# A helical minibinder against a TetR/AcrR family regulator

The starting design was a 77-residue minibinder with two helices, modelled against the C-terminal domain of a TetR/AcrR family transcriptional regulator from Nannocystis pusilla.

Target sequence: MSLFLAPAIVALYRNTSAEIDRFPELGALLFERGPAAMHAAMAEYLRRWHDLGALNLPDVHAAGVQFFLLCKGDLAVRSQFGVLPDPLEPAIVATVQRAVHVFLAAYGAAQPTATPEHQA

Starting design: DKEIKKIVKEFKKALDKAQDEFKKEMKKLQKAIDKDPGNIKEHILKAAAAPLRNMLKQEKIIGVFAEKMVPKKKKKK

The two are predicted to dock like this:
Amino acid sequence: MSLFLAPAIVALYRNTSAEIDRFPELGALLFERGPAAMHAAMAEYLRRWHDLGALNLPDVHAAGVQFFLLCKGDLAVRSQFGVLPDPLEPAIVATVQRAVHVFLAAYGAAQPTATPEHQA
Amino acid sequence: DKEIKKIVKEFKKALDKAQDEFKKEMKKLQKAIDKDPGNIKEHILKAAAAPLRNMLKQEKIIGVFAEKMVPKKKKKK
Repeated sequence: MSLFLAPAIVALYRNTSAEIDRFPELGALLFERGPAAMHAAMAEYLRRWHDLGALNLPDVHAAGVQFFLLCKGDLAVRSQFGVLPDPLEPAIVATVQRAVHVFLAAYGAAQPTATPEHQA
Repeated sequence: DKEIKKIVKEFKKALDKAQDEFKKEMKKLQKAIDKDPGNIKEHILKAAAAPLRNMLKQEKIIGVFAEKMVPKKKKKK
């Protein structure tokens, strides 16, 4: 994002507000194609690990939302203000590494080789 | 008016394409679990990155849409 580009939502609001009012379905479209779709895909992915016993997820959908929020880190805010890191790829990697660390600390299960009758 | 409807149509098409690509990537990542189910750490890192990359791609698409929606007289300023 260059210095002269407002974040996408701010630019949409400032430059096109009269035209946006003519297309009231755009809010639903942006939500359904953006956050809702990504939350659902994350939940479906995490369910597989939960079913395999690698994660303990009492609410798989909520975990999907939580995980995606962690994965965004500060990059969502930086994108809004047009100050994404350059190069971007290492920042993405670092951000998701921190998200995974926190998520597994909260929801990671013990390895399946444990003998729970004397350790649990 | 007609130009604006064209811009909205292209915007919806671009979002649909990005969503399709994202769904395909997540499906590949899900199938990869079955090939190596004992190694969550490596697999989940890839799965964490995909939606973040999709979010950033969609923000670019929204930005392009926002610029095209500026009226022609406004754009020339």

Helix 1 lay along the target from F23 to W49. Helix 2 ran back across the target's hydrophobic F67, F68 and M38 toward its L12. Salt bridges to the target's R33, R48 and E89, among others, accompanied this packing.

Nothing here was measured: the structures were predicted, and each effect on binding was computed from them. Every mutant was compared with the parent sequence, meaning the best design at that point.

## The middle and end of helix 2

With A48G and V70R, the mutant was predicted to outperform the parent sequence. Alanine had packed against the target's F67 and V96, which glycine only grazed, while position 70 brushed the target's N15 before and after. The binder's I44 gained the target's L46 and F103, so losing a methyl group may have let the helix settle differently, though neither swap was tested alone. Both were carried forward.

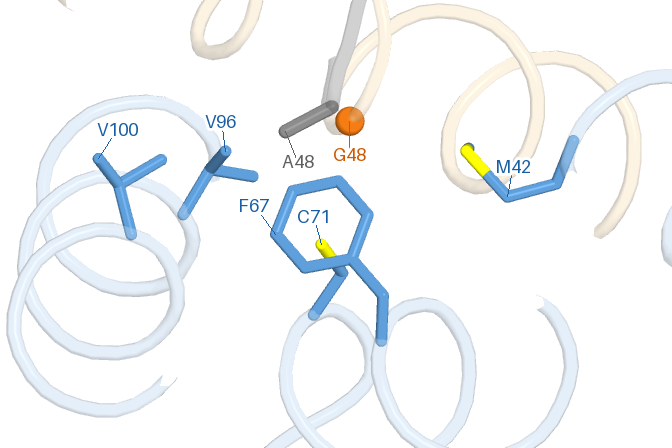
A48G beside target M42, F67, C71 and V96, with the old side chain gray, the new one orange and target residues blue. The close-ups each come from a single predicted structure, whose polar contacts are dashed; only those that persist from model to model count as bonds in the text.

Under M55I and F65I, the binder ended up with far worse predicted binding. Methionine had reached the target's M38, F68, K72 and A76, but isoleucine kept only M38 and F68. Position 65 lost its hold on the target's L12, I20 and L26. Both swaps preserved hydrophobicity, which suggests that reach and shape mattered too.

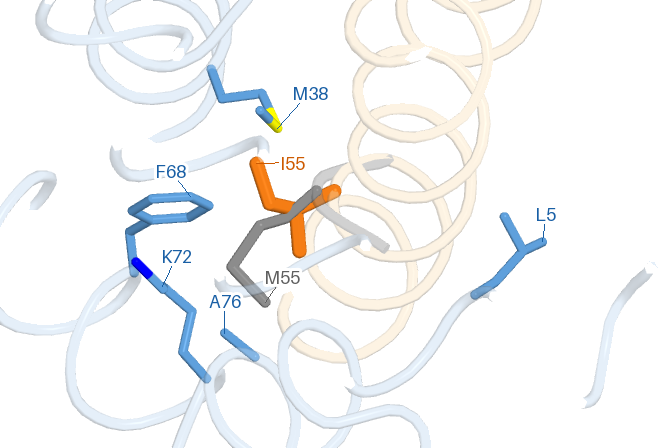
M55I among target M38, F68, K72 and A76.

Modelled binding was severely impaired by G38E, A47V, M55R and R70D. R55 abandoned methionine's contacts for the target's F4 and brought a positive charge close to the target's K72, a plausible source of repulsion. V47 added the target's M42 to its contact with Y45, while E38 and D70 had little or no contact.

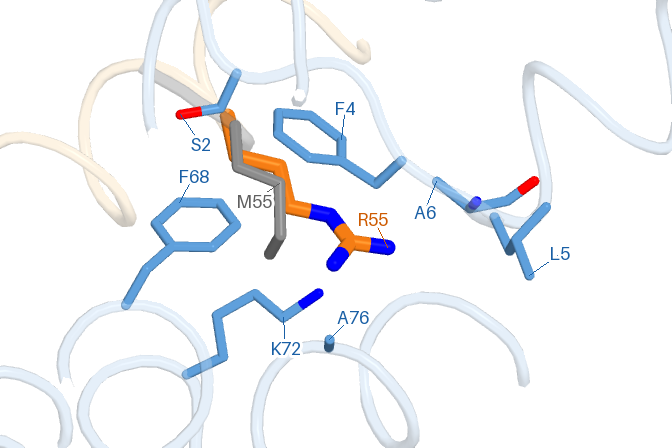
M55R near target F4, F68, K72 and A76.

## Around the turn between the helices

The parent sequence was predicted to bind far better than a mutant carrying Q30Y, H43I, I44V and P71T. The shorter V44 lost the target's L46 and F103, although it gained W49. Y30 moved from the target's Y45 to E44 and R48, I43 kept the backbone hydrogen bond to target Y45, and T71 made no lasting contact. Shallower packing at 44 may have contributed.

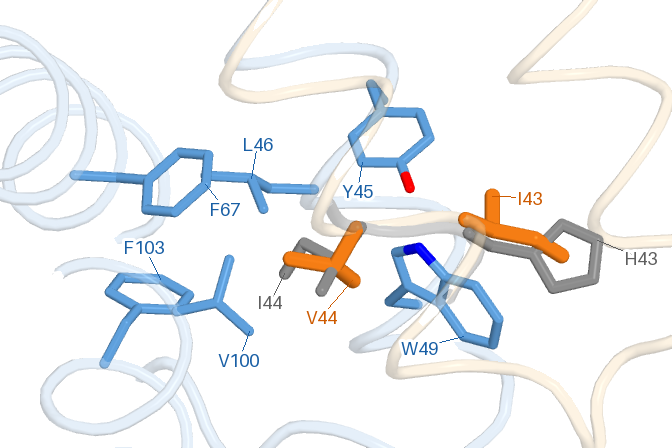
I44V and H43I with target Y45, L46, W49, F67 and F103.

With I40L and F65M, computed binding came out worse. L40 added the target's A54 and L104 to its contacts with W49 and L55, whereas M65 kept the target's L26 but lost L12 and I20. As with F65I, removing the aromatic ring may have been costly.

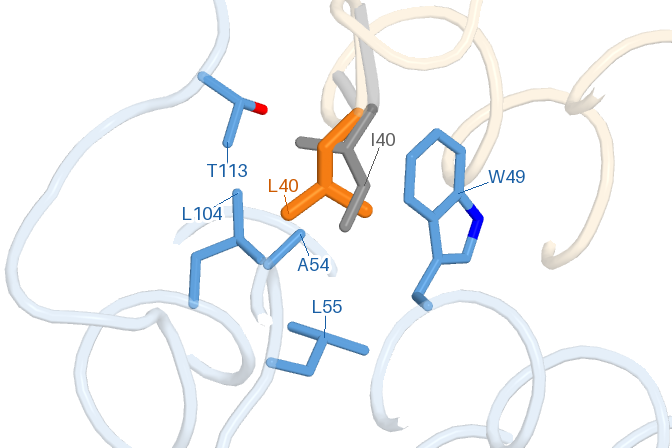
I40L beside target W49, A54, L55 and L104.

Predicted binding was roughly preserved under Q30K and I40R. K30 left the target's Y45 and formed a salt bridge with its E44. R40 still packed on target W49 and hydrogen-bonded to the backbone of target A54 and A109, but the binder's I44 lost the target's L46 and F103. The polar gains may only have offset the altered packing, so the parent sequence stayed.

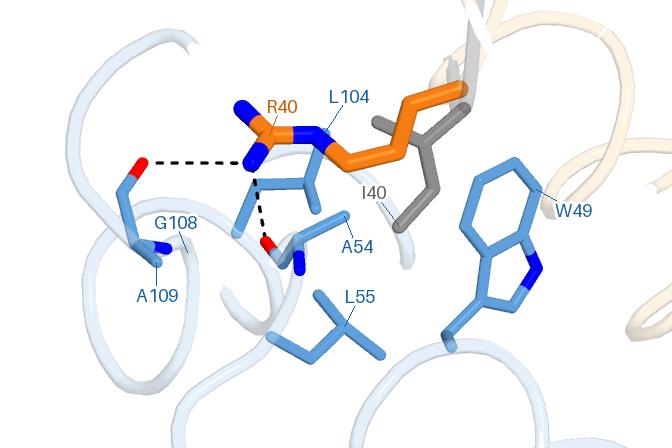
I40R with target W49, A54, L104 and A109.

The mutant with I33Q and R53E was expected to bind less well than the parent sequence. Q33 kept isoleucine's contacts with the target's Y45, R48 and W49 and added a hydrogen bond to the Y45 backbone. Reversing the charge at 53 removed the salt bridge to the target's acidic E89, a likely cost, though a polar side chain among aromatic rings could also have hurt.

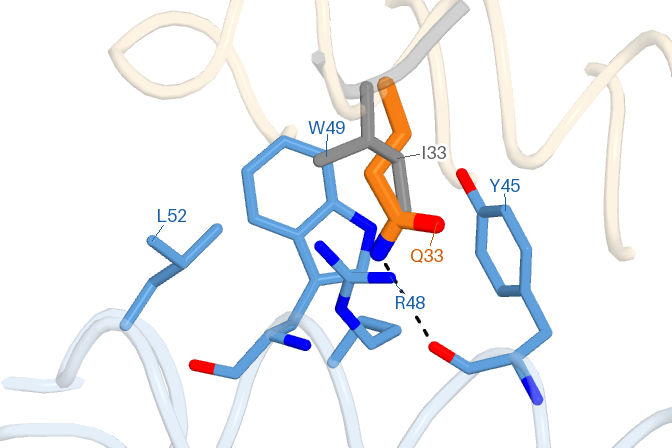
I33Q against target Y45, R48 and W49.

Combining Q19D, K23Q, Q30L and I40R left the binder with better predicted binding. L30 held the target's Y45 and added E44 and R48, whose aliphatic stems can suit a leucine. D19 stayed against the target's R33, now with a complementary charge, and Q23 newly brushed the target's A37 and A41. R40 repeated its backbone hydrogen bonds, but it had also appeared in a mutant that merely tied, so it could not take the credit alone. All four swaps entered the parent sequence.

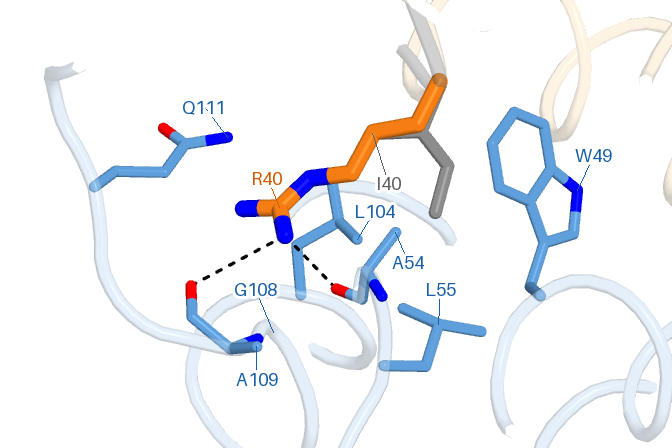
I40R near target W49, A54, L104 and A109.

## Helix 1 and its neighbors

Computed binding was impaired by I4S, F11M, F22L and H43N. M11 only skimmed the target's L26 and L30, where phenylalanine had packed, and L22 kept the target's M38 but lost A41. S4 and N43 retained their predecessors' contacts, and the binder's K12 lost its salt bridge to target E25. The smaller side chains probably covered this hydrophobic strip less well.

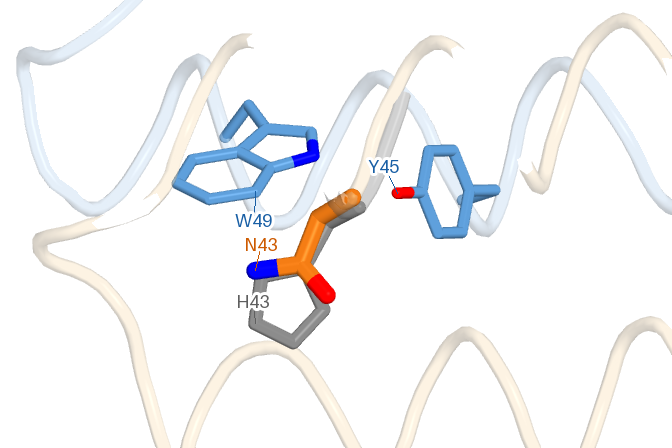
H43N beside target Y45 and W49.

Against a mutant with F22I and P51I, the parent sequence remained the better predicted binder. I22 lost both the target's M38 and A41, again suggesting that the ring supplied useful reach. On helix 2, I51 touched the target's M38, M42 and F68 just as proline had, although replacing a proline can also reshape a helix.

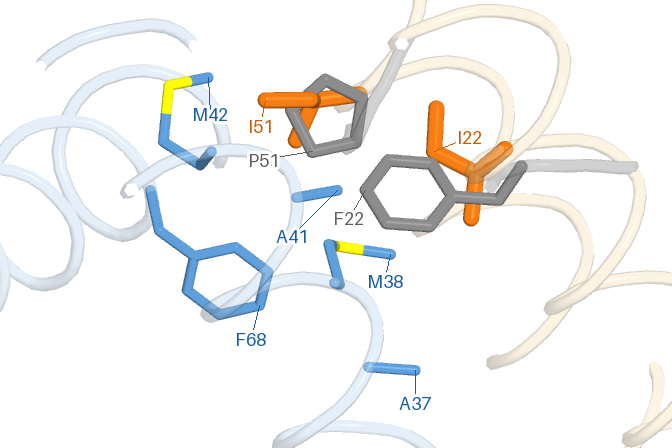
P51I and F22I around target M38, A41, M42 and F68.

With D19E, L29E, K41V and Q58S, the binder ended up worse in the model. S58, presumably too short, lost glutamine's hydrogen bond to the backbone of target R33. Packing loosened between position 19 and that arginine, and between position 41 and the target's L104. E29 still lay against target Y45, but placed a charge where leucine had been.

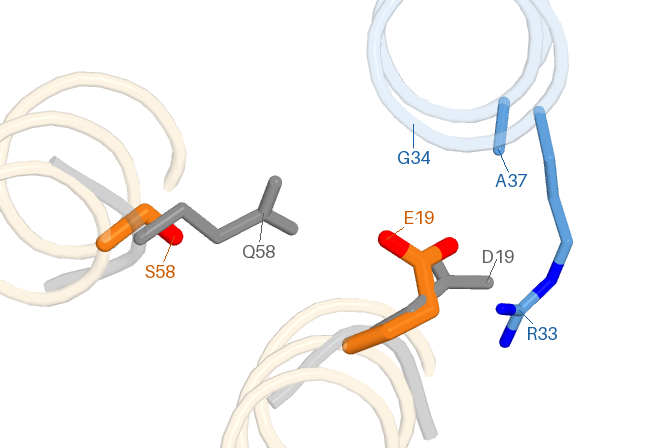
D19E and Q58S near target R33, G34 and A37.

Predicted binding was badly impaired under P37F and K41V. The binder's P37, in the turn, had lightly touched the target's W49 and L52, but the mutant could not be placed reliably, so its contacts were unknown. K41V had been compatible with a defined complex in the previous mutant, which cast suspicion on losing a proline that may shape the turn.

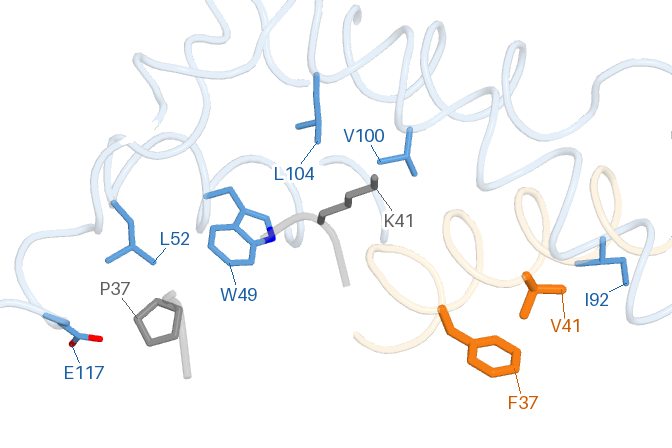
P37F and K41V laid onto the parent sequence's pose, near target W49, L52, V100 and L104.

A mutant with D1E, I4M, F11R and L15R was predicted to fall far behind the parent sequence. Positions 1, 4 and 11 lost their contacts with the target's R22, F23 and L26/L30, respectively, and R15 only grazed the target's L29, L30 and R33. Arginines were probably a poor match for a leucine-rich surface bordered by a positive charge.

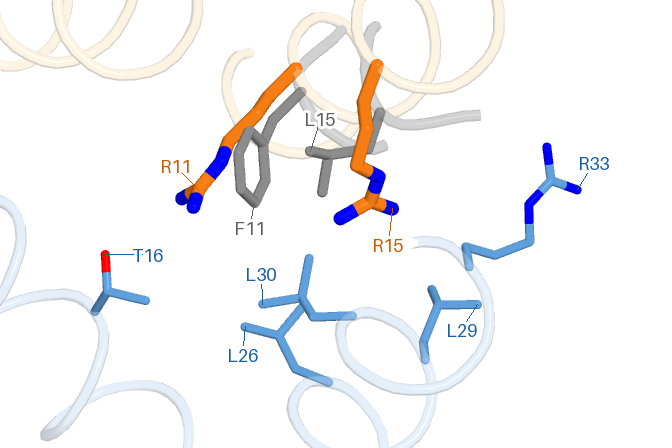
L15R and F11R facing target L26, L29, L30 and R33.

## Along the faces of both helices

With D16I and E59Q, modelled binding was about the same. I16 traded the salt bridge with target R33 for packing on the target's L29 and R33, while the binder's D20 took over the bridge, perhaps compensating. Q59 kept the hydrogen bond to target S79, which evidently needed no charge. Neither swap was kept.

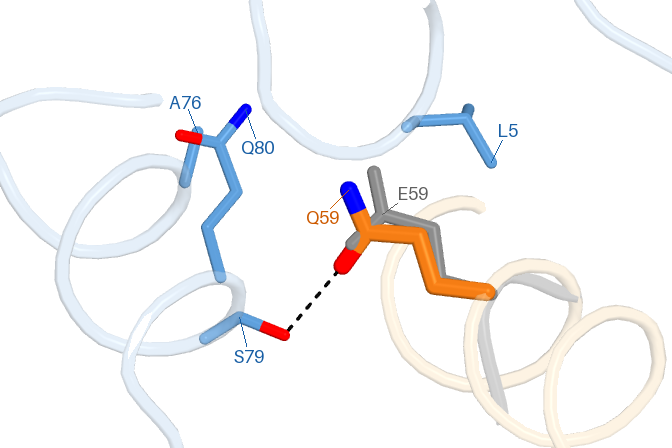
E59Q beside target A76, S79 and Q80.

Expected binding was largely preserved under V8K and L45V. K8 lost the target's L26 but stayed on F23 and hydrogen-bonded to the backbone of target R22. V45 lost the target's V96 while keeping Q97 and V100. These small trades may have balanced out, and the parent sequence was retained.

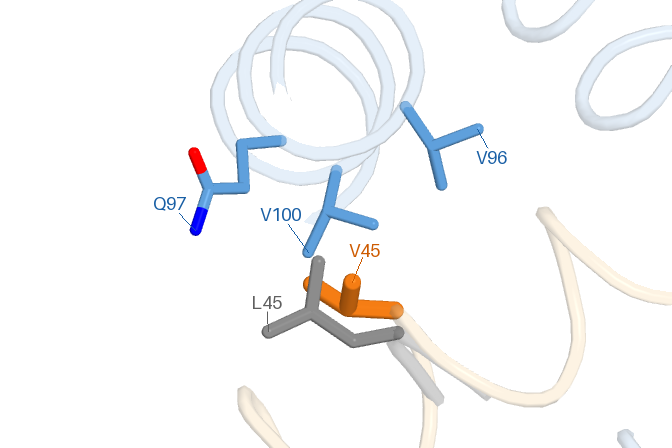
L45V against target V96, Q97 and V100.

The mutant with K41R and I44L roughly matched the parent sequence in the predictions, without replacing it. R41 packed on target L104 as lysine had. L44 kept the target's F67 and exchanged W49 and L55 for V100 and L104, suggesting that a similarly sized hydrophobic residue could fit this region in another way.

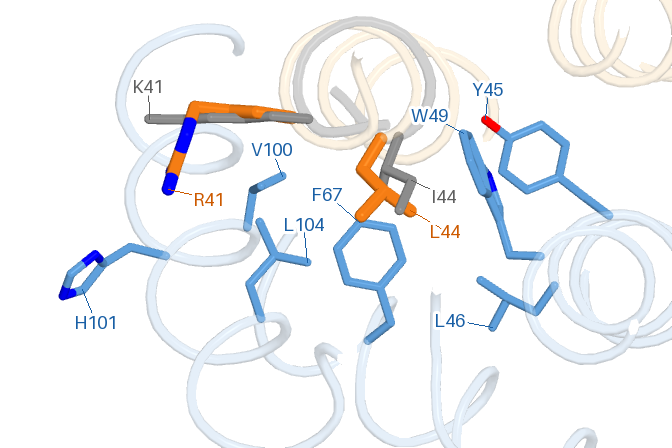
I44L and K41R near target W49, F67, V100 and L104.

With D19M, L30Y, L52F and R70Q, predicted binding ended up far worse. F52 added the target's L75 and L88 to leucine's contacts, but the binder's M55 lost target M38 and F68, and its L56 lost target L88. The larger ring may have crowded its neighbors. M19 gave up the negative charge beside target R33, while Y30 and Q70 kept their predecessors' contacts.

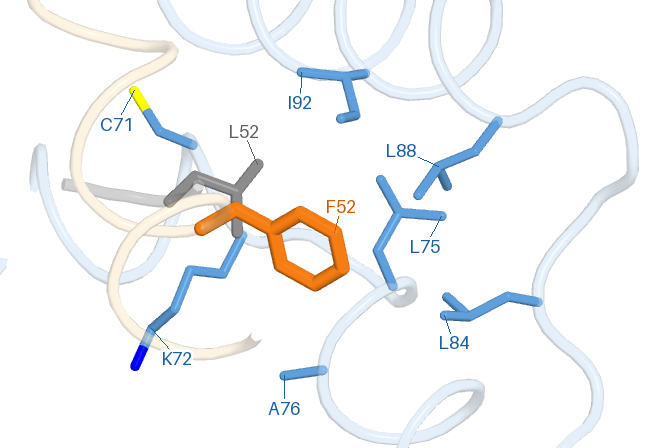
L52F among target K72, L75, L88 and I92.

## The interface as a whole

The best design carried Q19D, K23Q, Q30L, I40R, A48G and V70R. It had a confidently modelled interface and was predicted to bind better than the start.

Final design: DKEIKKIVKEFKKALDKADDEFQKEMKKLLKAIDKDPGNRKEHILKAGAAPLRNMLKQEKIIGVFAEKMRPKKKKKK

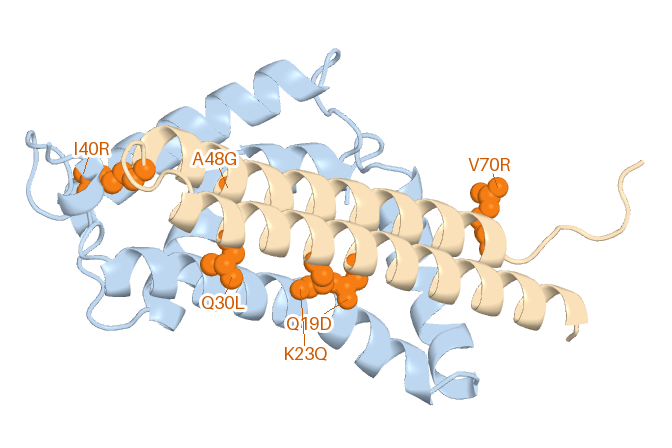
The final complex, with the target pale blue, the binder pale orange and side chains that differ from the start as orange spheres.

Because swaps always came in groups, the preferences at single positions remain inferences. The predictions favored large hydrophobic side chains where the target offered a nonpolar surface: binder F11 and F65 at target L26, F22 at target M38 and A41, and a long, flexible M55 reaching from target F68 to A76. They favored isoleucine or leucine at 44 against target F67, and leucine at 30 and 52, with glycine accommodated at 48.

Among polar contacts, they favored keeping binder R53 opposite target E89, Q58 on the backbone of target R33, and an acidic residue near that arginine. Arginine at 40 fitted where it could reach the target's backbone, and positions 8, 16, 45 and 59 tolerated some change.

The predictions argued against arginine on the hydrophobic face at 11, 15 or 55, replacing the interface phenylalanines, adding bulk at 52, and disturbing the proline in the turn.